# A minibinder for an alpha/beta hydrolase fold domain from Rotaria

A single tryptophan sat among the strands of this binding site, with helices on either side. The target was an alpha/beta hydrolase fold-3 domain-containing protein from Rotaria, possibly represented by just one domain, and the binder had 77 residues. All structures and outcomes here were computed, and no affinity was measured.

Target: MQSPPPTPTNENRVTETREQAELAHAKMNEKLVPTFKGTLQEQNVNVNSTEIPITIYTPVDVNKTKLVIFFHGGGFTVCSRKTHQTIVNMLADATKTIWISVEYRRGPEHKFPIWWEDACEVTRHILENKESYGVNSSAKVGLAGDSAGATLSASICHTLKNIDFQVQLA

Starting binder: SDDVVILIVLVVVRIKFPDGGTEDLPPVLIFWLDDGEDDDFDADGFFPSDDFVVVAARIIYNRSTGSIRIRPESVKN

In the starting model, the binder's third strand paired with the target backbone at Leu143 and Gly145, beside the target's Trp99. The binder's first strand and several loops met the flanking helices. Each mutant was compared with the template, meaning the best design so far, and every replacement was in the binder.

## The paired strand and its flanks

The first mutant combined F17Y, I30A and F52A. Phe17 had rested against the target's Lys31, Ile30 against Trp99 and Ala144, and Phe52 against Leu91 and Ala94. The combination was predicted to be deleterious. Tyr17 added a contact with the target's Met28, but Ala30 only grazed the target and Ala52 lost its hold. Shrinking two hydrophobic side chains probably left too little surface buried.

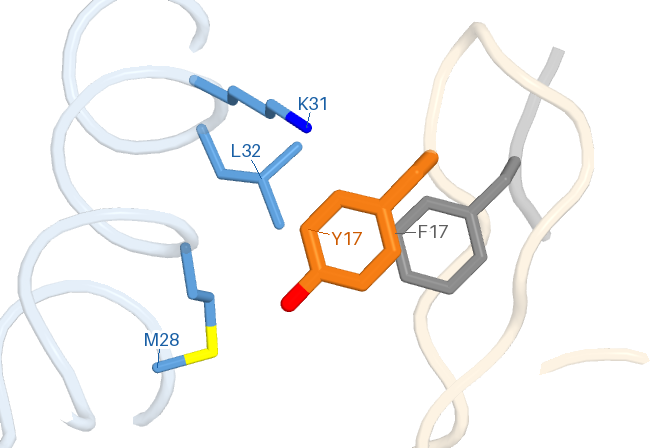
F17Y, with the old side chain in gray, the new one in orange and the target's Met28, Lys31 and Leu32 in blue. Here and below, any dashes link polar atoms that lie close in one sampled model; the text goes by what most predictions agree on, which may be fewer bonds.

Next came V5E, E23L and L29T. The backbones of Val5 and Leu29 had hydrogen-bonded to the target's Lys161 and Gly145, respectively, and Leu29 also touched Ala150; Glu23 had no steady partner. The prediction was neutral. Glu5 lost its bond and Leu23 found no partner, while Thr29 gave up Ala150 but kept the strand pairing, which needs only backbone atoms.

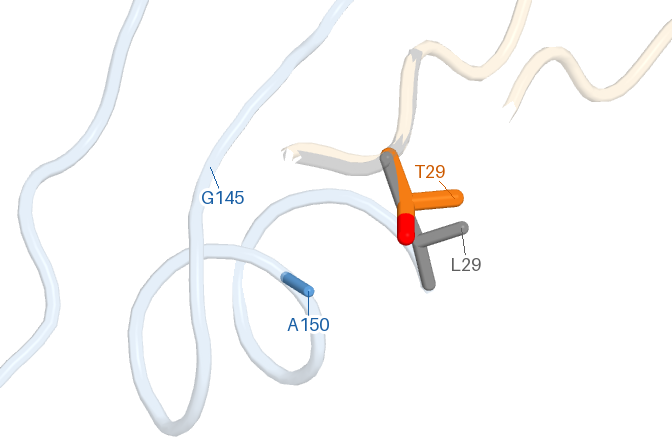
L29T beside the target's Gly145 and Ala150.

V5S, I6P and F52L altered the Val5 bond to the target's Lys161, the packing of Ile6 on Cys157, Lys161 and Ile163, and that of Phe52 on Leu91 and Ala94. This mutant was predicted to be deleterious. Ser5 disengaged, Pro6 kept only Lys161 and Leu52 only Ala94. Thinner packing was a likely cause, and proline, lacking an amide hydrogen, may also have disturbed the first strand.

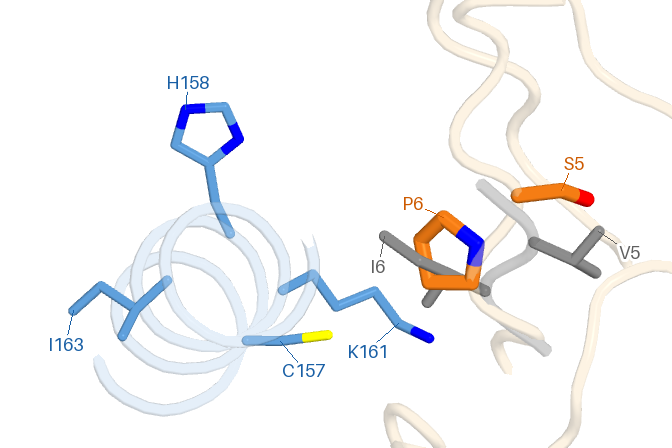
I6P and V5S near the target's Cys157, Lys161 and Ile163.

L25K, F31Y and L33D were tried together. Leu25 had touched the target's Met28 and Ile87, and Phe31 lay on Ser153, Ala154 and Cys157. Leu33 nestled among Leu127, Val141, Leu143, Cys157 and Lys161. The predicted effect was strongly deleterious, and no reliable binding pose emerged. Placing charges at two hydrophobic contacts was the likeliest explanation, since burying a charge means stripping away its water.

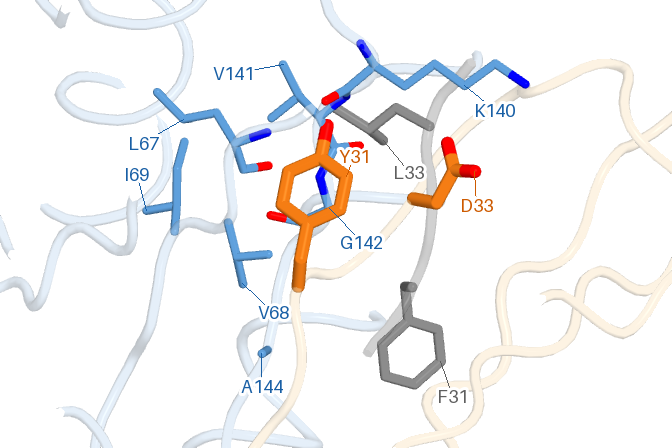
L33D and F31Y, laid onto the template's pose, with the target's Val68, Lys140, Val141 and Ala144.

Another mutant carried P26S, I30R and R63A. Pro26 had brushed the target's Ile87 and Asp146, Ile30 packed on Trp99 and Ala144, and Arg63 bonded to the Lys161 backbone. These replacements were predicted to be strongly deleterious. The complex could not be modelled with confidence, perhaps because a long, charged arginine fitted poorly beside the tryptophan.

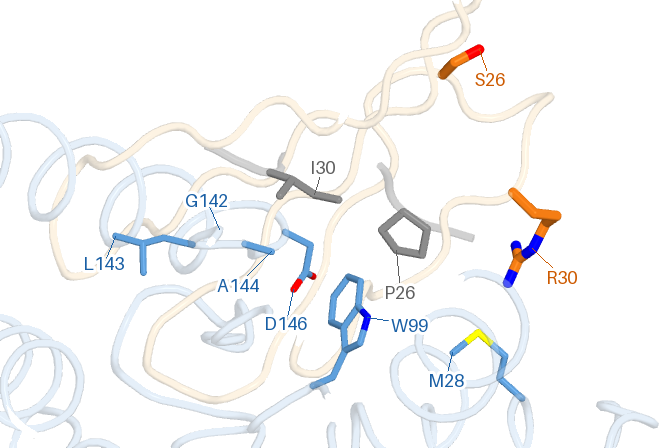
I30R and P26S, laid onto the template's pose, near the target's Trp99, Ala144 and Asp146.

## The helical faces

P27Y, L33E and F47N replaced a proline that skimmed the target's Gly145 and Asp146, the leucine beside Leu127 and Cys157, and a phenylalanine on Leu91 and Thr95. The result was strongly deleterious in the prediction. Tyr27 gained packing on the target's Phe70, Ile87, Leu91 and Asp146, but Glu33 lost the hydrophobic contacts and the backbone bond to Val141, and Asn47 made no steady contact. The new ring apparently could not offset those losses.

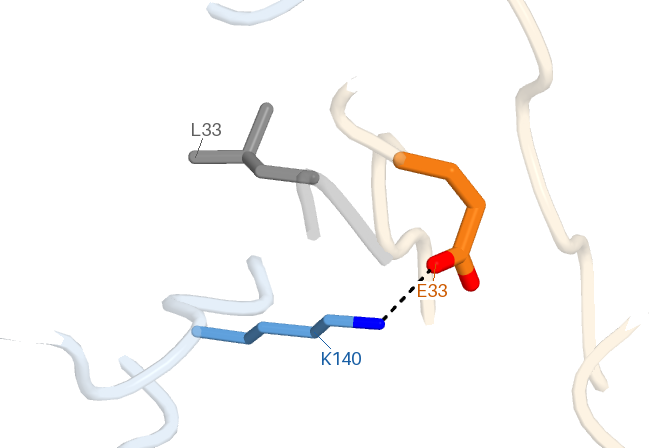
L33E near the target's Lys140, with the template laid onto the mutant's pose.

In the mutant with I6D, V28F and F46S, Ile6 was again replaced. Val28 had packed on the target's Phe70, Ile87, Leu91 and Gly145, and Phe46 on Lys66, Thr95 and Thr97. A strongly deleterious effect was predicted. Phe28 kept its predecessor's partners and added Asp146, whereas Asp6 detached and Ser46 merely brushed Ala94. The small polar residues seemed the likelier cause, although crowding by Phe28 was not excluded.

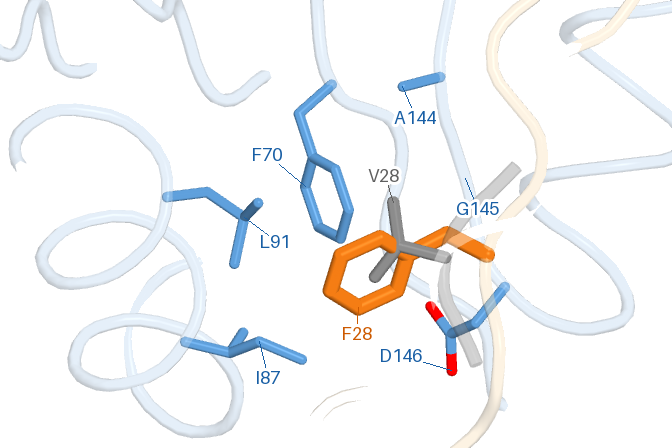
V28F among the target's Phe70, Ile87, Leu91 and Gly145.

I6L, F17L and G21D changed the isoleucine at the target's Cys157, the phenylalanine at Lys31 and a glycine with no steady partner. Together they were predicted to be neutral. Leu6 retained Cys157, Lys161 and Ile163, Leu17 shifted to Leu32, and Asp21 stayed unengaged. Keeping hydrophobic character probably preserved the fit.

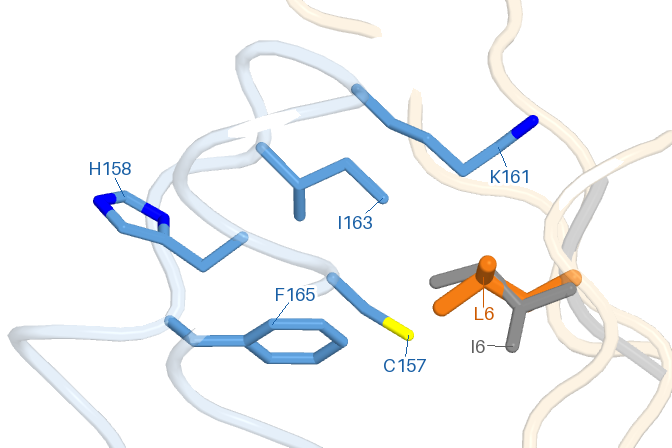
I6L beside the target's Cys157, Lys161 and Ile163.

## The strand edge and neighboring loops

L29T returned with D35E and A57R. Leu29 had paired with the target's Gly145 and touched Ala150, Asp35 formed a salt bridge with Lys140, and Ala57 had no steady contact. This set was predicted to be beneficial and became the template. Thr29 kept the pairing, Glu35 kept the salt bridge and Arg57 found no partner, while a few contacts elsewhere disappeared. The contacts did not explain the gain. Threonine suits strands and glutamate reaches farther than aspartate, but neither effect was isolated.

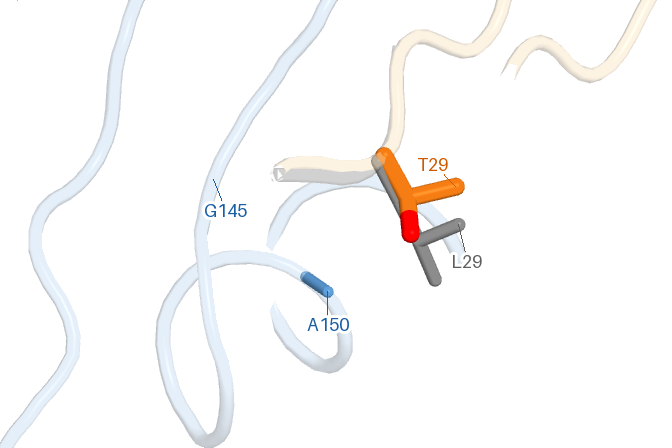
L29T at the strand edge, with the target's Gly145 and Ala150.

On this template, I15E, L25K and L33I replaced residues that packed, respectively, on the target's Leu32, on Met28 and Ile87, and on Leu127, Cys157 and Lys161. The mutant was predicted to be strongly deleterious. No dependable pose was found. The new charges may have disrupted packing around the target's Met28 and Leu32, so the branched shape of Ile33 could not be judged separately.

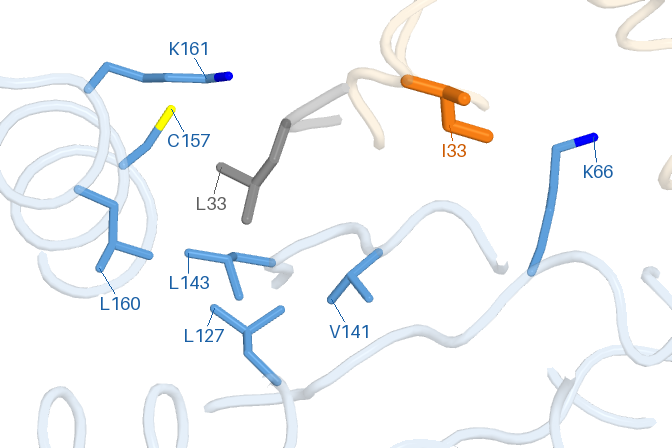
L33I, laid onto the template's pose, near the target's Leu127, Val141 and Cys157.

I6L was then joined by I15R and E23K. Ile6 had touched the target's Cys157 and Ile15 its Leu32, while Glu23 grazed Met28. The prediction was deleterious. The binder shifted: Leu6 moved to Ile163 and Phe165, Arg15 still met Leu32, Lys23 had no partner, and Glu35 lost its salt bridge. Because I6L had been tolerated in an earlier combination, the added positive charge near the target's Lys31 was the more plausible cause.

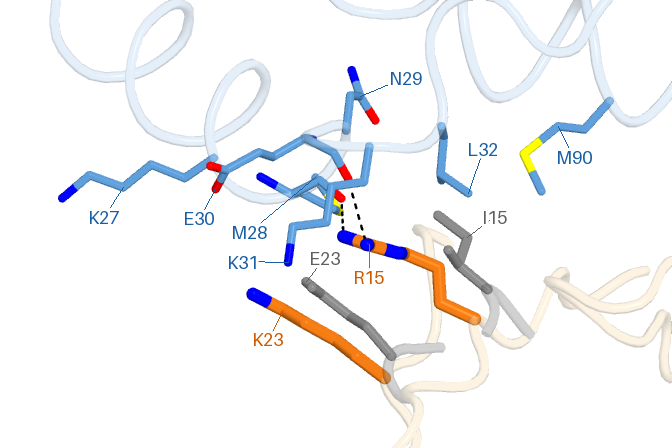
I15R and E23K near the target's Met28, Lys31 and Leu32.

F31Y reappeared with G66A and I68E. Phe31 had paired with the target's Leu143 and covered Ser153, Ala154 and Cys157; Gly66 and Ile68 only brushed Val167 and Gln168. These replacements were predicted to be neutral. Tyr31 kept all of those contacts, Ala66 met the target's Phe165 and Glu68 disengaged. The site evidently had room for a hydroxyl, suggesting that the charges mattered more in the earlier F31Y mutant.

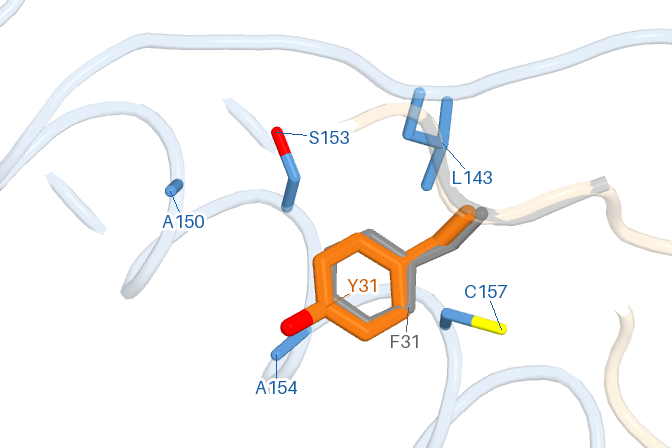
F31Y against the target's Leu143, Ser153, Ala154 and Cys157.

## The outer loops

P18V, F46Q and R63Q altered a proline now without a partner, the phenylalanine on the target's Lys66, Thr95 and Thr97, and the arginine bonded to the Lys161 backbone. They were predicted to be strongly deleterious. Gln63 bonded to the Asn162 backbone instead and touched Ile163, but neither Val18 nor Gln46 engaged the target. As with F46S, loss of the ring's broad surface probably contributed.

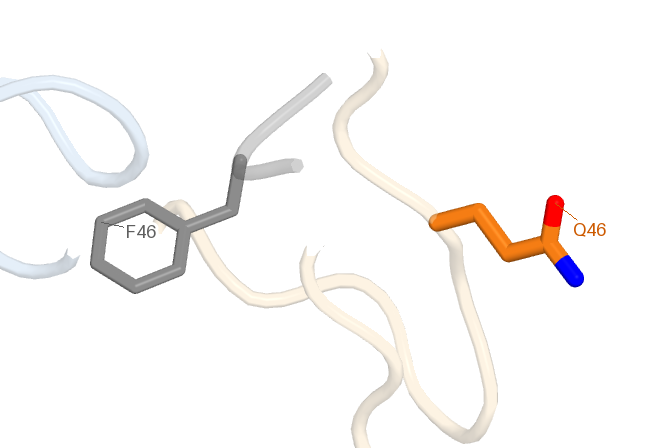
F46Q, with the template laid onto the mutant's pose and no target residue close enough to draw.

D3L, K16R and V53P replaced residues that had no steady contact with the target. The prediction was beneficial, and this mutant became the template. The new side chains also lacked partners, but the binder's Phe52 gained a contact with the target's Met90. Pro53 might have stiffened that loop, although the gain could not be assigned to any one replacement.

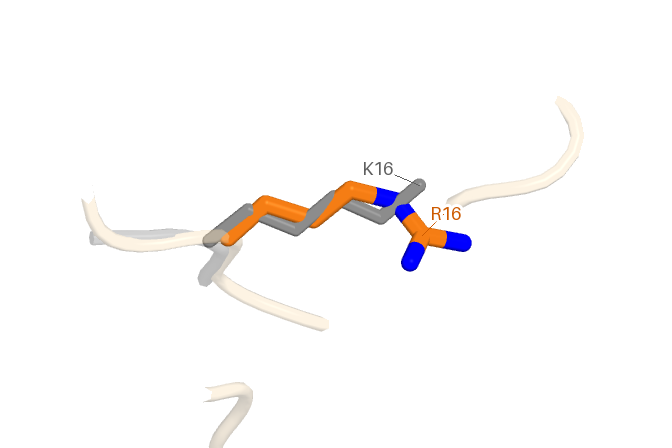
K16R, with no target residue close enough to draw.

F17Y was paired with E35A and F52V. Phe17 had skimmed the target's Lys31 and Leu32, Glu35 bridged to Lys140, and Phe52 covered Met90, Leu91 and Ala94. The effect was predicted to be strongly deleterious. Tyr17 packed on Lys31, but Ala35 and Val52 lost their partners. Alanine cannot form a salt bridge, and valine, like the other smaller residues tried at 52, probably covered too little of the helix.

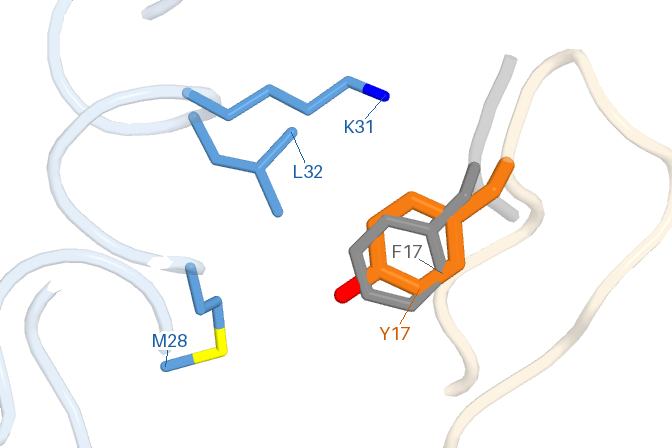
F17Y beside the target's Met28, Lys31 and Leu32.

D34G, E35R and F47Y changed an aspartate that grazed the target's Lys140 and Lys161, the glutamate bridging to Lys140, and the phenylalanine on Leu91 and Thr95. This mutant was predicted to be strongly deleterious. None of the new residues made steady contact. Arg35 would be expected to repel Lys140, while glycine may have loosened the loop and the tyrosine hydroxyl may have suited the helix face poorly.

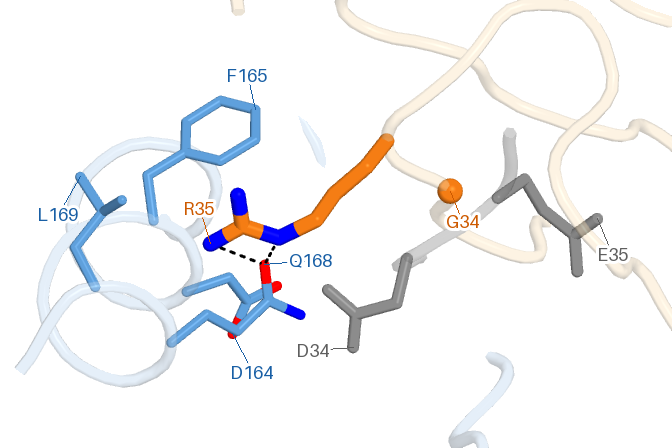
E35R and D34G near the target's Asp164, Phe165 and Gln168, with the template laid onto the mutant's pose.

## The assembled interface

The best design carried L29T, D35E and A57R together with D3L, K16R and V53P. It was predicted to be far better than the starting binder, and its interface was modelled with confidence.

Final binder: SDLVVILIVLVVVRIRFPDGGTEDLPPVTIFWLDEGEDDDFDADGFFPSDDFPVVARRIIYNRSTGSIRIRPESVKN

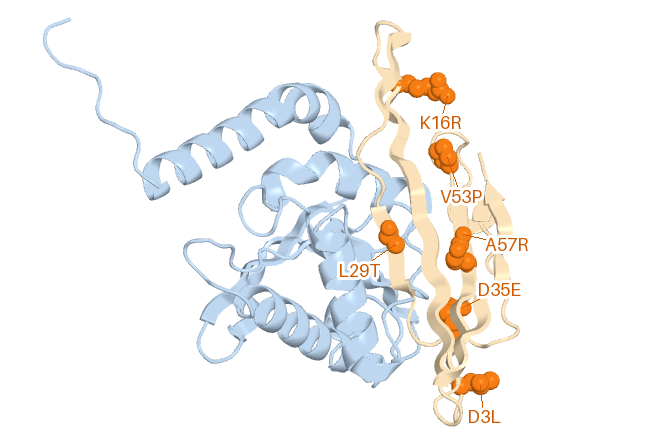
The final complex, with the target in pale blue, the binder in pale orange and side chains that differ from the start as orange spheres.

The predictions favored a binder whose backbone at positions 29, 31 and 33 paired with the target's Gly145, Leu143 and Val141. Around that pairing they favored hydrophobic side chains: Ile30 at the target's Trp99, phenylalanine or tyrosine at 31 and isoleucine or leucine at 6 near Cys157, and Leu33 at Leu127. The binder's Val13, Ile15, Leu25 and Val28 covered the patch from the target's Met28 to Ile87 and Leu91, and Trp32, never replaced, lay across Val68 and Gly142.

In the loops, the predictions favored phenylalanines at 46, 47 and 52 over the target's Met90 to Thr97, an acidic residue at 35 facing Lys140, and Arg63 reaching the Lys161 backbone. Because replacements always came in groups, each individual preference remained an inference. The recurring changes to avoid were charges at hydrophobic contacts, smaller or more polar substitutes for the loop phenylalanines, and loss of the negative charge at position 35.